# Minibinder mutations against lactam utilization protein lamB

The target is lactam utilization protein lamB from leotiomyceta.

Target sequence: MADQLVKKIEINVDCGEGFGRWKMGPDEELMPFIDTANIACGFHAGDPAMMVKMVRLCKKYGVKVGAHPGLPDLIGFGRRRMELDPHDVYCAVLYQVGALKAILDAEGVPLIHIKPHGELGMWTMRDPAILRACLDAIKPYGVPVYCADNPLHREICAEYGVPFQKEVYVDINYDAEGGLLPVSKSKMATPEDCANRLTSIALEDSVEDIDGIMRKVGLNGEPFGICLHSDMPTVLDNVKAVRKAVDEANAKRGFTA

Starting binder sequence: NDYLTEEELVDKAQEAVDKQEETGEPLSDEENSKYMREVRFYFNHFDLSEETMEEVIALLERL

Backbone model:
């Protein structure tokens, strides 16, 4: 299980968030700079045609594919709290990952991980029953779950035998308790901010909080990945700066391509 | 770089509708996507009032 964790730092970005005629984020322009795409599975964003398009795009650029299941709230983009029983969450995650898996199989592309989106992801960080429901749906696929580091995932993923790939964000701020601040409460990061935060986390296990005070992140040498918000106005410049910083940090940490 | 207020977000959605009505033609997919992408950014990341969300959605449905 731990052998499925990615030891070098990799960049993942949410992709395929368009729906119908709408394009969301610069999906193709991001591909040269990312390691993995989290493909929306049709509930919070995306649709079947978009999912096929994104799998083919990732295949074209050699980008690895993860599933990005979310709550069934297209209008709210999966960010609003919903009243669902744990079983309904299980079914929603299983259905969405299953849909993407079928497309992946048709295209000959492996599923590499599963990363719950938005409120679903946040909900799993605070509610053990919801996390267990998600892991029940995830475990059959035999891949890691991706999430920001938290005590609940550390405990319950280990219980389930599901590898837990920890993630950090560099395009939003951290609070005084070492938690992530939402975009609405963060200062808009520059590409240089993103790169400096990456380097600080990777090399010193620390990050400057919103008040300018250095905080220990607490990864303690464990593997982690970087997620960038693809809907940030500066995402293309952010990912280029972070790509460079990640490559440099990986080299300093003894990893090669 | 300050984020838009709720009033400014509504104004942005209204701007898209006004442009479509002025030309009598649907916005191009590229231009429509730029408006929708910006609106979705706020829906994803901000705790917008129910009134603002309903008004923006009503405007977007006219596109």
């Amino acid at each position: 299980m731990a052998d499925q964790l990615v030891k070098k730092i990799e960049i993942n970005v949410d992709c395929g968030e368009g729906f119908g005629r709408w394009k969301m984020g610069p999906d193709e322009e991001l591909m040269p700079f990312i390691d993995t795409a989290n493909i929306a599975c049709g509930f919070h964003a995306g649709d079947p045609a978009m999912m096929v398009k994104m799998v083919r795009l990732c295949k074209k650029y050699g980008v690895k594919v993860g599933a990005h299941p979310g709550l069934p709230d297209l209008i709210g983009f999966g960010r609003r709290r919903m009243e669902l029983d744990p079983h309904d969450v299980y079914c929603a995650v299983l259905y969405q990952v299953g849909a993407l898996k079928a497309i992946l199989d048709a295209e000959g592309v492996p599923l590499i991980h599963i990363k719950p989106h938005g409120e679903l992801g946040m909900w799993t960080m605070r509610d053990p029953a919801i996390l267990r429901a998600c892991l029940d749906a995830i475990k059959p696929y035999g891949v890691p779950v991706y999430c920001a580091d938290n005590p609940l995932h550390r405990e319950i993923c280990a219980e389930y035998g599901v590898p837990f790939q920890k993630e950090v964000y560099v395009d939003i701020n951290y609070d005084a308790e070492g938690g992530l601040l939402p975009v609405s409460k963060s200062k808009m990061a520059t590409p240089e901010d993103c790169a400096n935060r990456l380097t600080s986390i990777a090399l010193e296990d620390s990050v400057e909080d919103i008040d300018g005070i250095m905080r220990k992140v607490g990864l303690n040498g464990e593997p982690f990945g970087i997620c960038l918000h693809s809907d940030m106005p500066t995402v293309l410049d952010n990912v280029k700066a972070v790509r460079k910083a990640v490559d440099e940090a990986n080299a300093k940490r003894g990893f090669t391509a | 770089n300050d984020y838009l207020t709720e009033e400014e977000l509504v104004d942005k959605a209204q701007e898209a509708v006004d442009k479509q009505e002025e030309t009598g033609e649907p916005l191009s997919d590229e231009e429509n996507s730029k408006y929708m992408r910006e609106v979705r950014f706020y829906f994803n990341h901000f705790d917008l009032s129910e009134e603002t969300m309903e008004e923006v959605i009503a405007l977007l449905e006219r596109l």

All structures and outcomes here come from computational prediction, and none has been tested experimentally.

## Aspartate 29 to asparagine

Changing aspartate 29 to asparagine in the binder's second helix leaves the prediction essentially level. The starting design has no reliably placed binding mode, and Asn29 finds no lasting partner on the target. The start remains the running best.

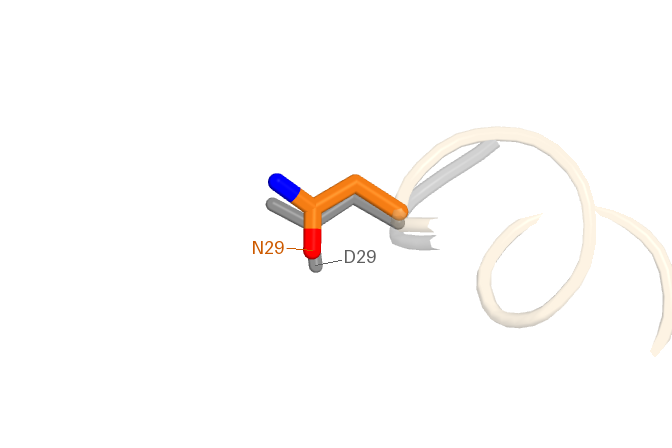
Aspartate 29 to asparagine, with the old binder overlaid on the new pose and no target residue near enough to draw (old side chains are gray, new ones orange and target residues, where shown, blue). Only one of the repeated predictions is pictured each time, with dashes for its possible hydrogen bonds; some don't hold up in repeat predictions, and the text doesn't count them.

## Arginine 37 to proline

Mutating arginine 37 to proline, also in the second helix, makes no appreciable difference in silico. The binder's placement is uncertain with either residue, so little can be inferred, and the mutation is dropped.

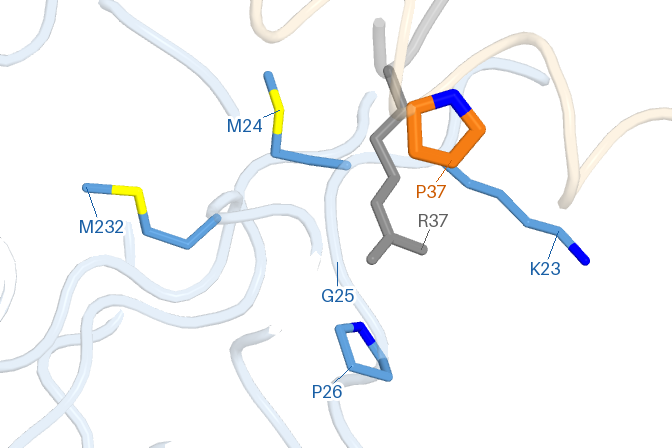
Arginine 37 to proline, with target Lys23, Met24, Gly25, Pro26 and Met232.

## Asparagine 32 to serine

The asparagine 32 to serine mutant comes out far ahead in the prediction. The binder now adopts a defined pose, with Ser32 of the second helix hydrogen-bonding to target Arg21 and Trp22. A short hydroxyl side chain may fit against this target loop where the longer amide does not. This mutant becomes the running best.

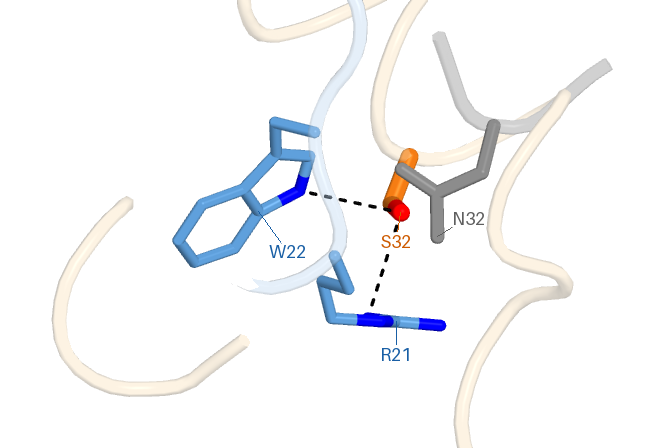
Asparagine 32 to serine, with target Arg21 and Trp22.

## Arginine 40 to phenylalanine

Replacing arginine 40 with phenylalanine in the second helix is computed to be unfavorable. Arg40 lies against target Phe19 and Phe77 and hydrogen-bonds to the target backbone at His44 and Leu74. Phe40 touches target Phe19 and Met24 but cannot donate those bonds, which probably contributes to the decline. Arg40 stays.

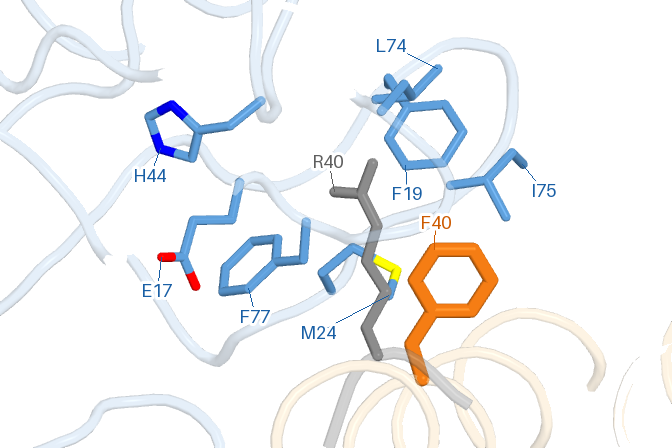
Arginine 40 to phenylalanine, with target residues including Glu17, Phe19, Met24, His44, Leu74 and Phe77.

## Glutamate 50 to glutamine and glutamate 54 to aspartate

Together, glutamate 50 to glutamine and glutamate 54 to aspartate outperform the running best in silico. Neither glutamate, both in the third helix, engages the target consistently. Gln50 now rests against target Arg80 and hydrogen-bonds to the Arg81 backbone, while Asp54 forms a salt bridge with Arg80. Binder Phe43 and Asn44 also reach target Arg79, and binder Phe41 reaches target Met188. The pair seems to suit this arginine-rich loop, although their contributions cannot be separated. Both are carried forward.

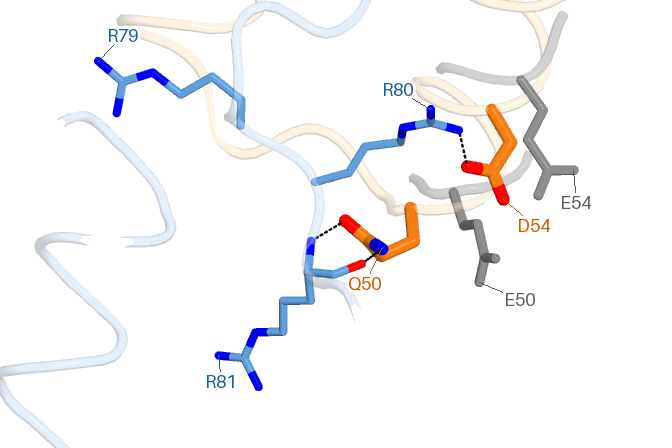
Glutamate 50 to glutamine and glutamate 54 to aspartate, with target Arg79, Arg80 and Arg81.

## Leucine 27 to methionine and isoleucine 57 to phenylalanine

Combining leucine 27 to methionine with isoleucine 57 to phenylalanine puts the design behind in the prediction. Binder loop residue 27 retains its backbone hydrogen bond to target Arg21. In the third helix, Ile57 touches target Ile75, Gly76 and Arg80, whereas Phe57 touches Phe19 and Ile75. Binder Ser32 also loses its bond to Arg21. The bulky ring may shift the binder, but neither mutation is tested alone, and neither is kept.

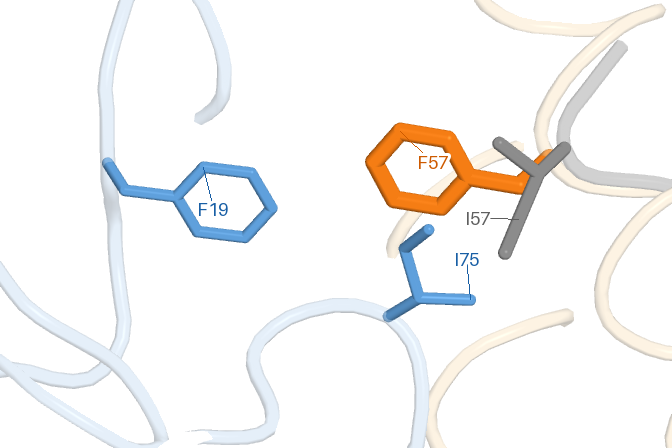
Isoleucine 57 to phenylalanine, with target Phe19 and Ile75 and the old binder overlaid on the new pose.

## Glutamine 50 to isoleucine and isoleucine 57 to leucine

The mutant carrying glutamine 50 to isoleucine and isoleucine 57 to leucine underperforms severely in silico. Ile50 has no side-chain amide and gives up the contacts with target Arg80 and Arg81, while Leu57 retains only target Ile75. The third helix's looser hold on the arginine loop is a plausible cause, with either mutation or both responsible. The pair is discarded.

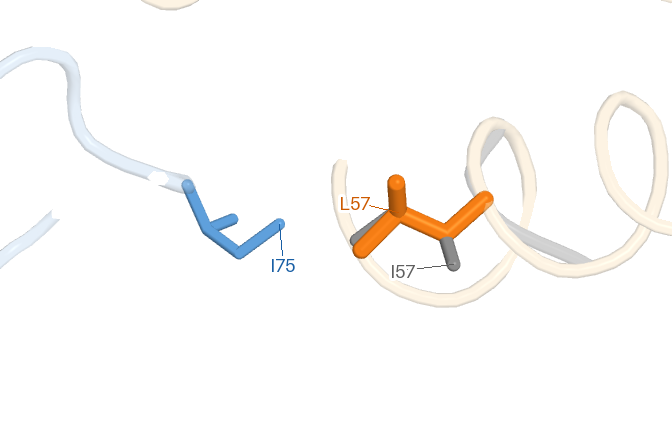
Isoleucine 57 to leucine, with target Ile75 and the old binder overlaid on the new pose.

## Alanine 13 to valine

Alanine 13 to valine is computed to be roughly neutral and is not adopted. This position in the binder's first helix has no persistent target contact with either side chain. Binder Gln50 loses its bond to the target Arg81 backbone, which suggests that this bond alone is not decisive.

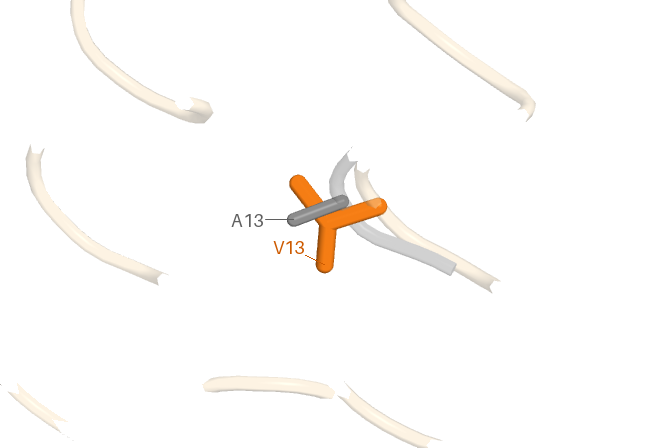
Alanine 13 to valine, with no target residue near enough to draw.

## Histidine 45 to tyrosine

With histidine 45 changed to tyrosine, the design comes out far behind in the prediction. His45, in the second helix, nestles among target Val183, His229, Asp231 and Met232, hydrogen-bonding to Asp231 and, backbone to backbone, to Val183. Tyr45 preserves all of this and adds target Ile172, so its contacts do not explain the result. The larger ring may strain the fit, as binder Phe41 loses target Asp231 and binder Ser33 loses target Trp22. His45 stays.

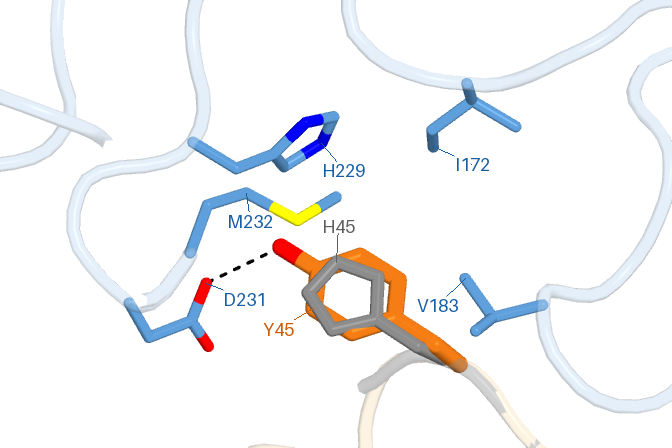
Histidine 45 to tyrosine, with target Ile172, Val183, His229, Asp231 and Met232.

## Aspartate 29 to leucine

Aspartate 29 to leucine underperforms in silico and is rejected. In the running best, binder Asp29 forms a salt bridge with target Arg21. Leu29 still touches that arginine but offers no complementary charge, a likely reason for the loss. The earlier neutral result with asparagine, also uncharged, comes from a design that lacked a defined pose.

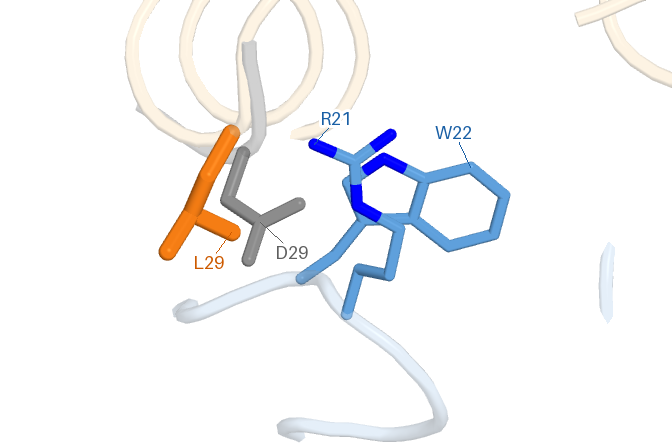
Aspartate 29 to leucine, with target Arg21 and Trp22.

## Histidine 45 to serine

Shortening histidine 45 to serine is computed to be unfavorable. Binder Ser45 touches only target Val183, giving up histidine's hydrogen bonds and its contacts with target His229, Asp231 and Met232. Serine appears too small for a site where tyrosine may be too large. The running best is unchanged.

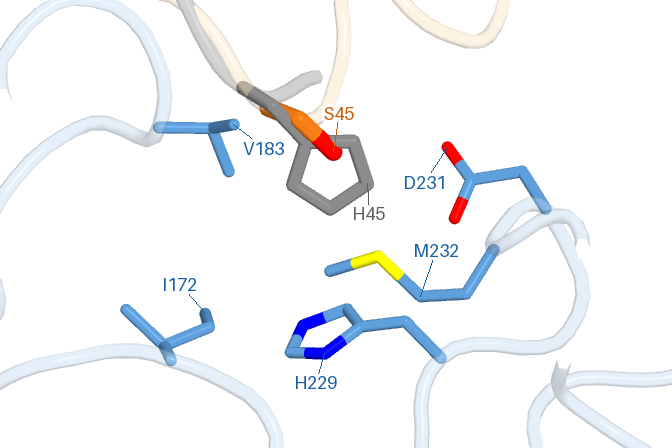
Histidine 45 to serine, with target Ile172, Val183, His229, Asp231 and Met232.

## Isoleucine 57 to valine

The isoleucine 57 to valine mutant comes out ahead in the prediction and becomes the running best. Binder Val57 maintains contact with target Ile75 and Arg80 but no longer reaches Gly76. No new contact accounts for the gain; a smaller branched side chain may simply let the third helix sit more comfortably.

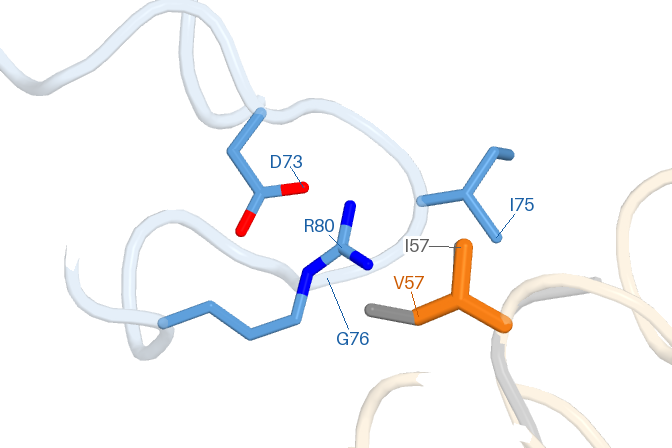
Isoleucine 57 to valine, with target Asp73, Ile75, Gly76 and Arg80.

## Tyrosine 3 to leucine and leucine 60 to valine

Tyrosine 3 to leucine, paired with leucine 60 to valine, falls behind in the prediction. Tyr3, in the binder's opening loop, leans on target Val183, which Leu3 only grazes. Third-helix residue 60 meets target Ile75 in both designs. Binder Phe41 also loses Val183, so poorer coverage of that hydrophobic residue may outweigh a new salt bridge between binder Asp47 and target Lys185. The individual effects are unresolved, and both mutations are dropped.

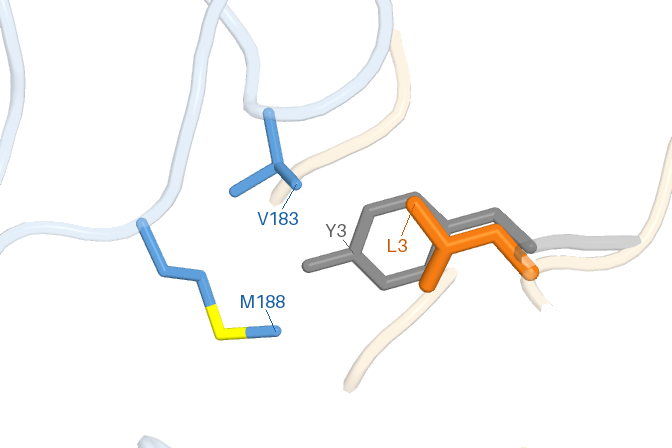
Tyrosine 3 to leucine, with target Val183 and Met188.

## Threonine 23 to alanine

Threonine 23 to alanine performs on a par with the running best in silico and is not retained. Neither side chain at this first-helix position engages the target consistently, which fits the lack of effect.

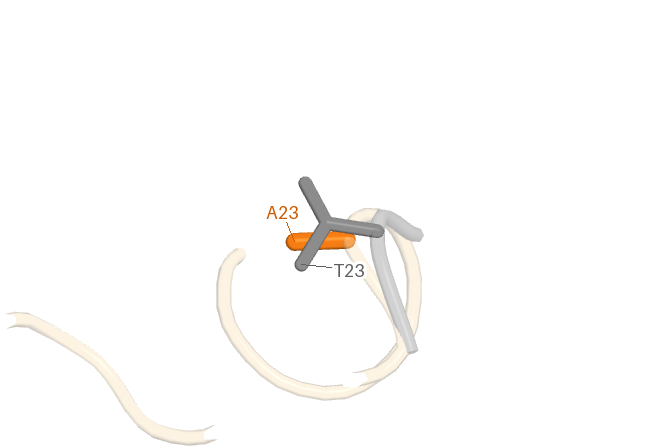
Threonine 23 to alanine, with no target residue near enough to draw.

## Arginine 37 to tyrosine and valine 57 to proline

Introducing arginine 37 to tyrosine with valine 57 to proline is computed to be strongly unfavorable. Binder Arg37 hydrogen-bonds to the target Lys23 backbone and touches Met24. Tyr37 instead bonds to the target Ser230 backbone and touches Met24, Gly25 and Asp231. Pro57 has the same partners as valine, but proline may distort the third helix. Binder Phe41 also loses target Val183, Met188 and Met232. Neither mutation can be singled out, and both are discarded.

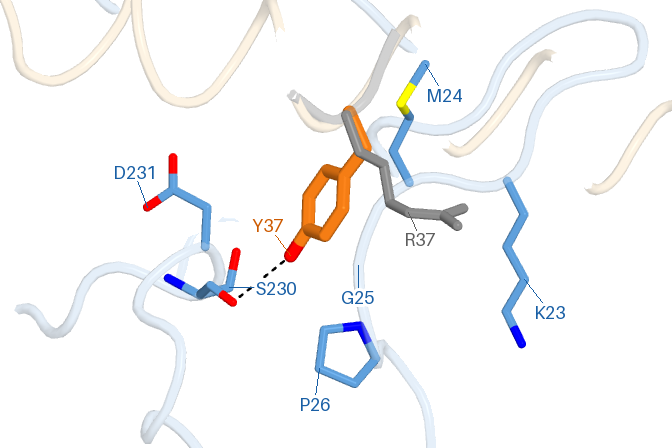
Arginine 37 to tyrosine, with target residues including Lys23, Met24, Gly25, Ser230 and Asp231.

## The overall best design

The best design carries Ser32, Gln50, Asp54 and Val57. It far outperforms the start in silico, and its interface is predicted with confidence.

Final binder sequence: NDYLTEEELVDKAQEAVDKQEETGEPLSDEESSKYMREVRFYFNHFDLSQETMDEVVALLERL

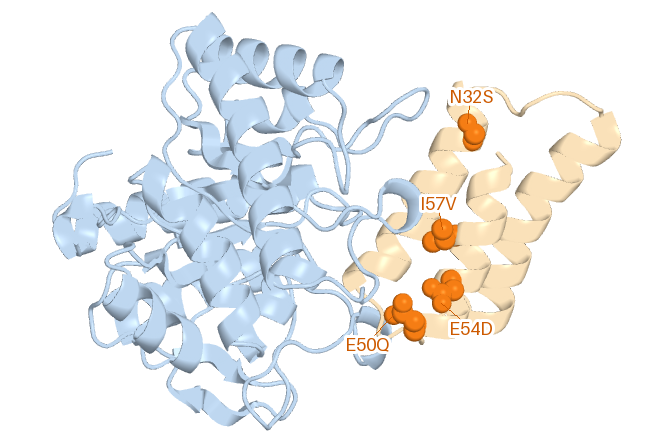
The final complex, with the target pale blue, the binder pale orange and side chains that differ from the start as orange spheres.

## What the predictions favor

At the target loop from Arg21 to Met24, the predictions favor a small hydrogen-bonding residue at binder position 32, where serine gives the largest improvement, and an acid at 29 facing Arg21. Binder Ser33, Met36 and Arg37 cover the rest of this stretch. Position 40 prefers arginine to phenylalanine, and in the final model it pairs with target Glu17.

Around target Val183, Met188 and His229 to Met232, the modelled interface rests on binder Tyr3, Phe41, His45 and Phe46, with binder Asn44 linking target Asp231 and Arg79. Histidine, a compact polar ring, is favored at 45 over both a larger and a smaller replacement.

Along the target surface from Ile75 to Arg81, the predictions favor binder Gln50 and Asp54 together beside Arg80, and a small branched hydrophobic residue at 57 against Ile75.

The changes to avoid are nonpolar replacements at binder positions 29 and 40, and resizing His45. Isoleucine at 50, leucine at 3, valine at 60, methionine at 27, tyrosine at 37, and phenylalanine, leucine or proline at 57 are also suspect, though each is tested only in a double mutant. The first-helix mutations at 13 and 23 offer no predicted benefit.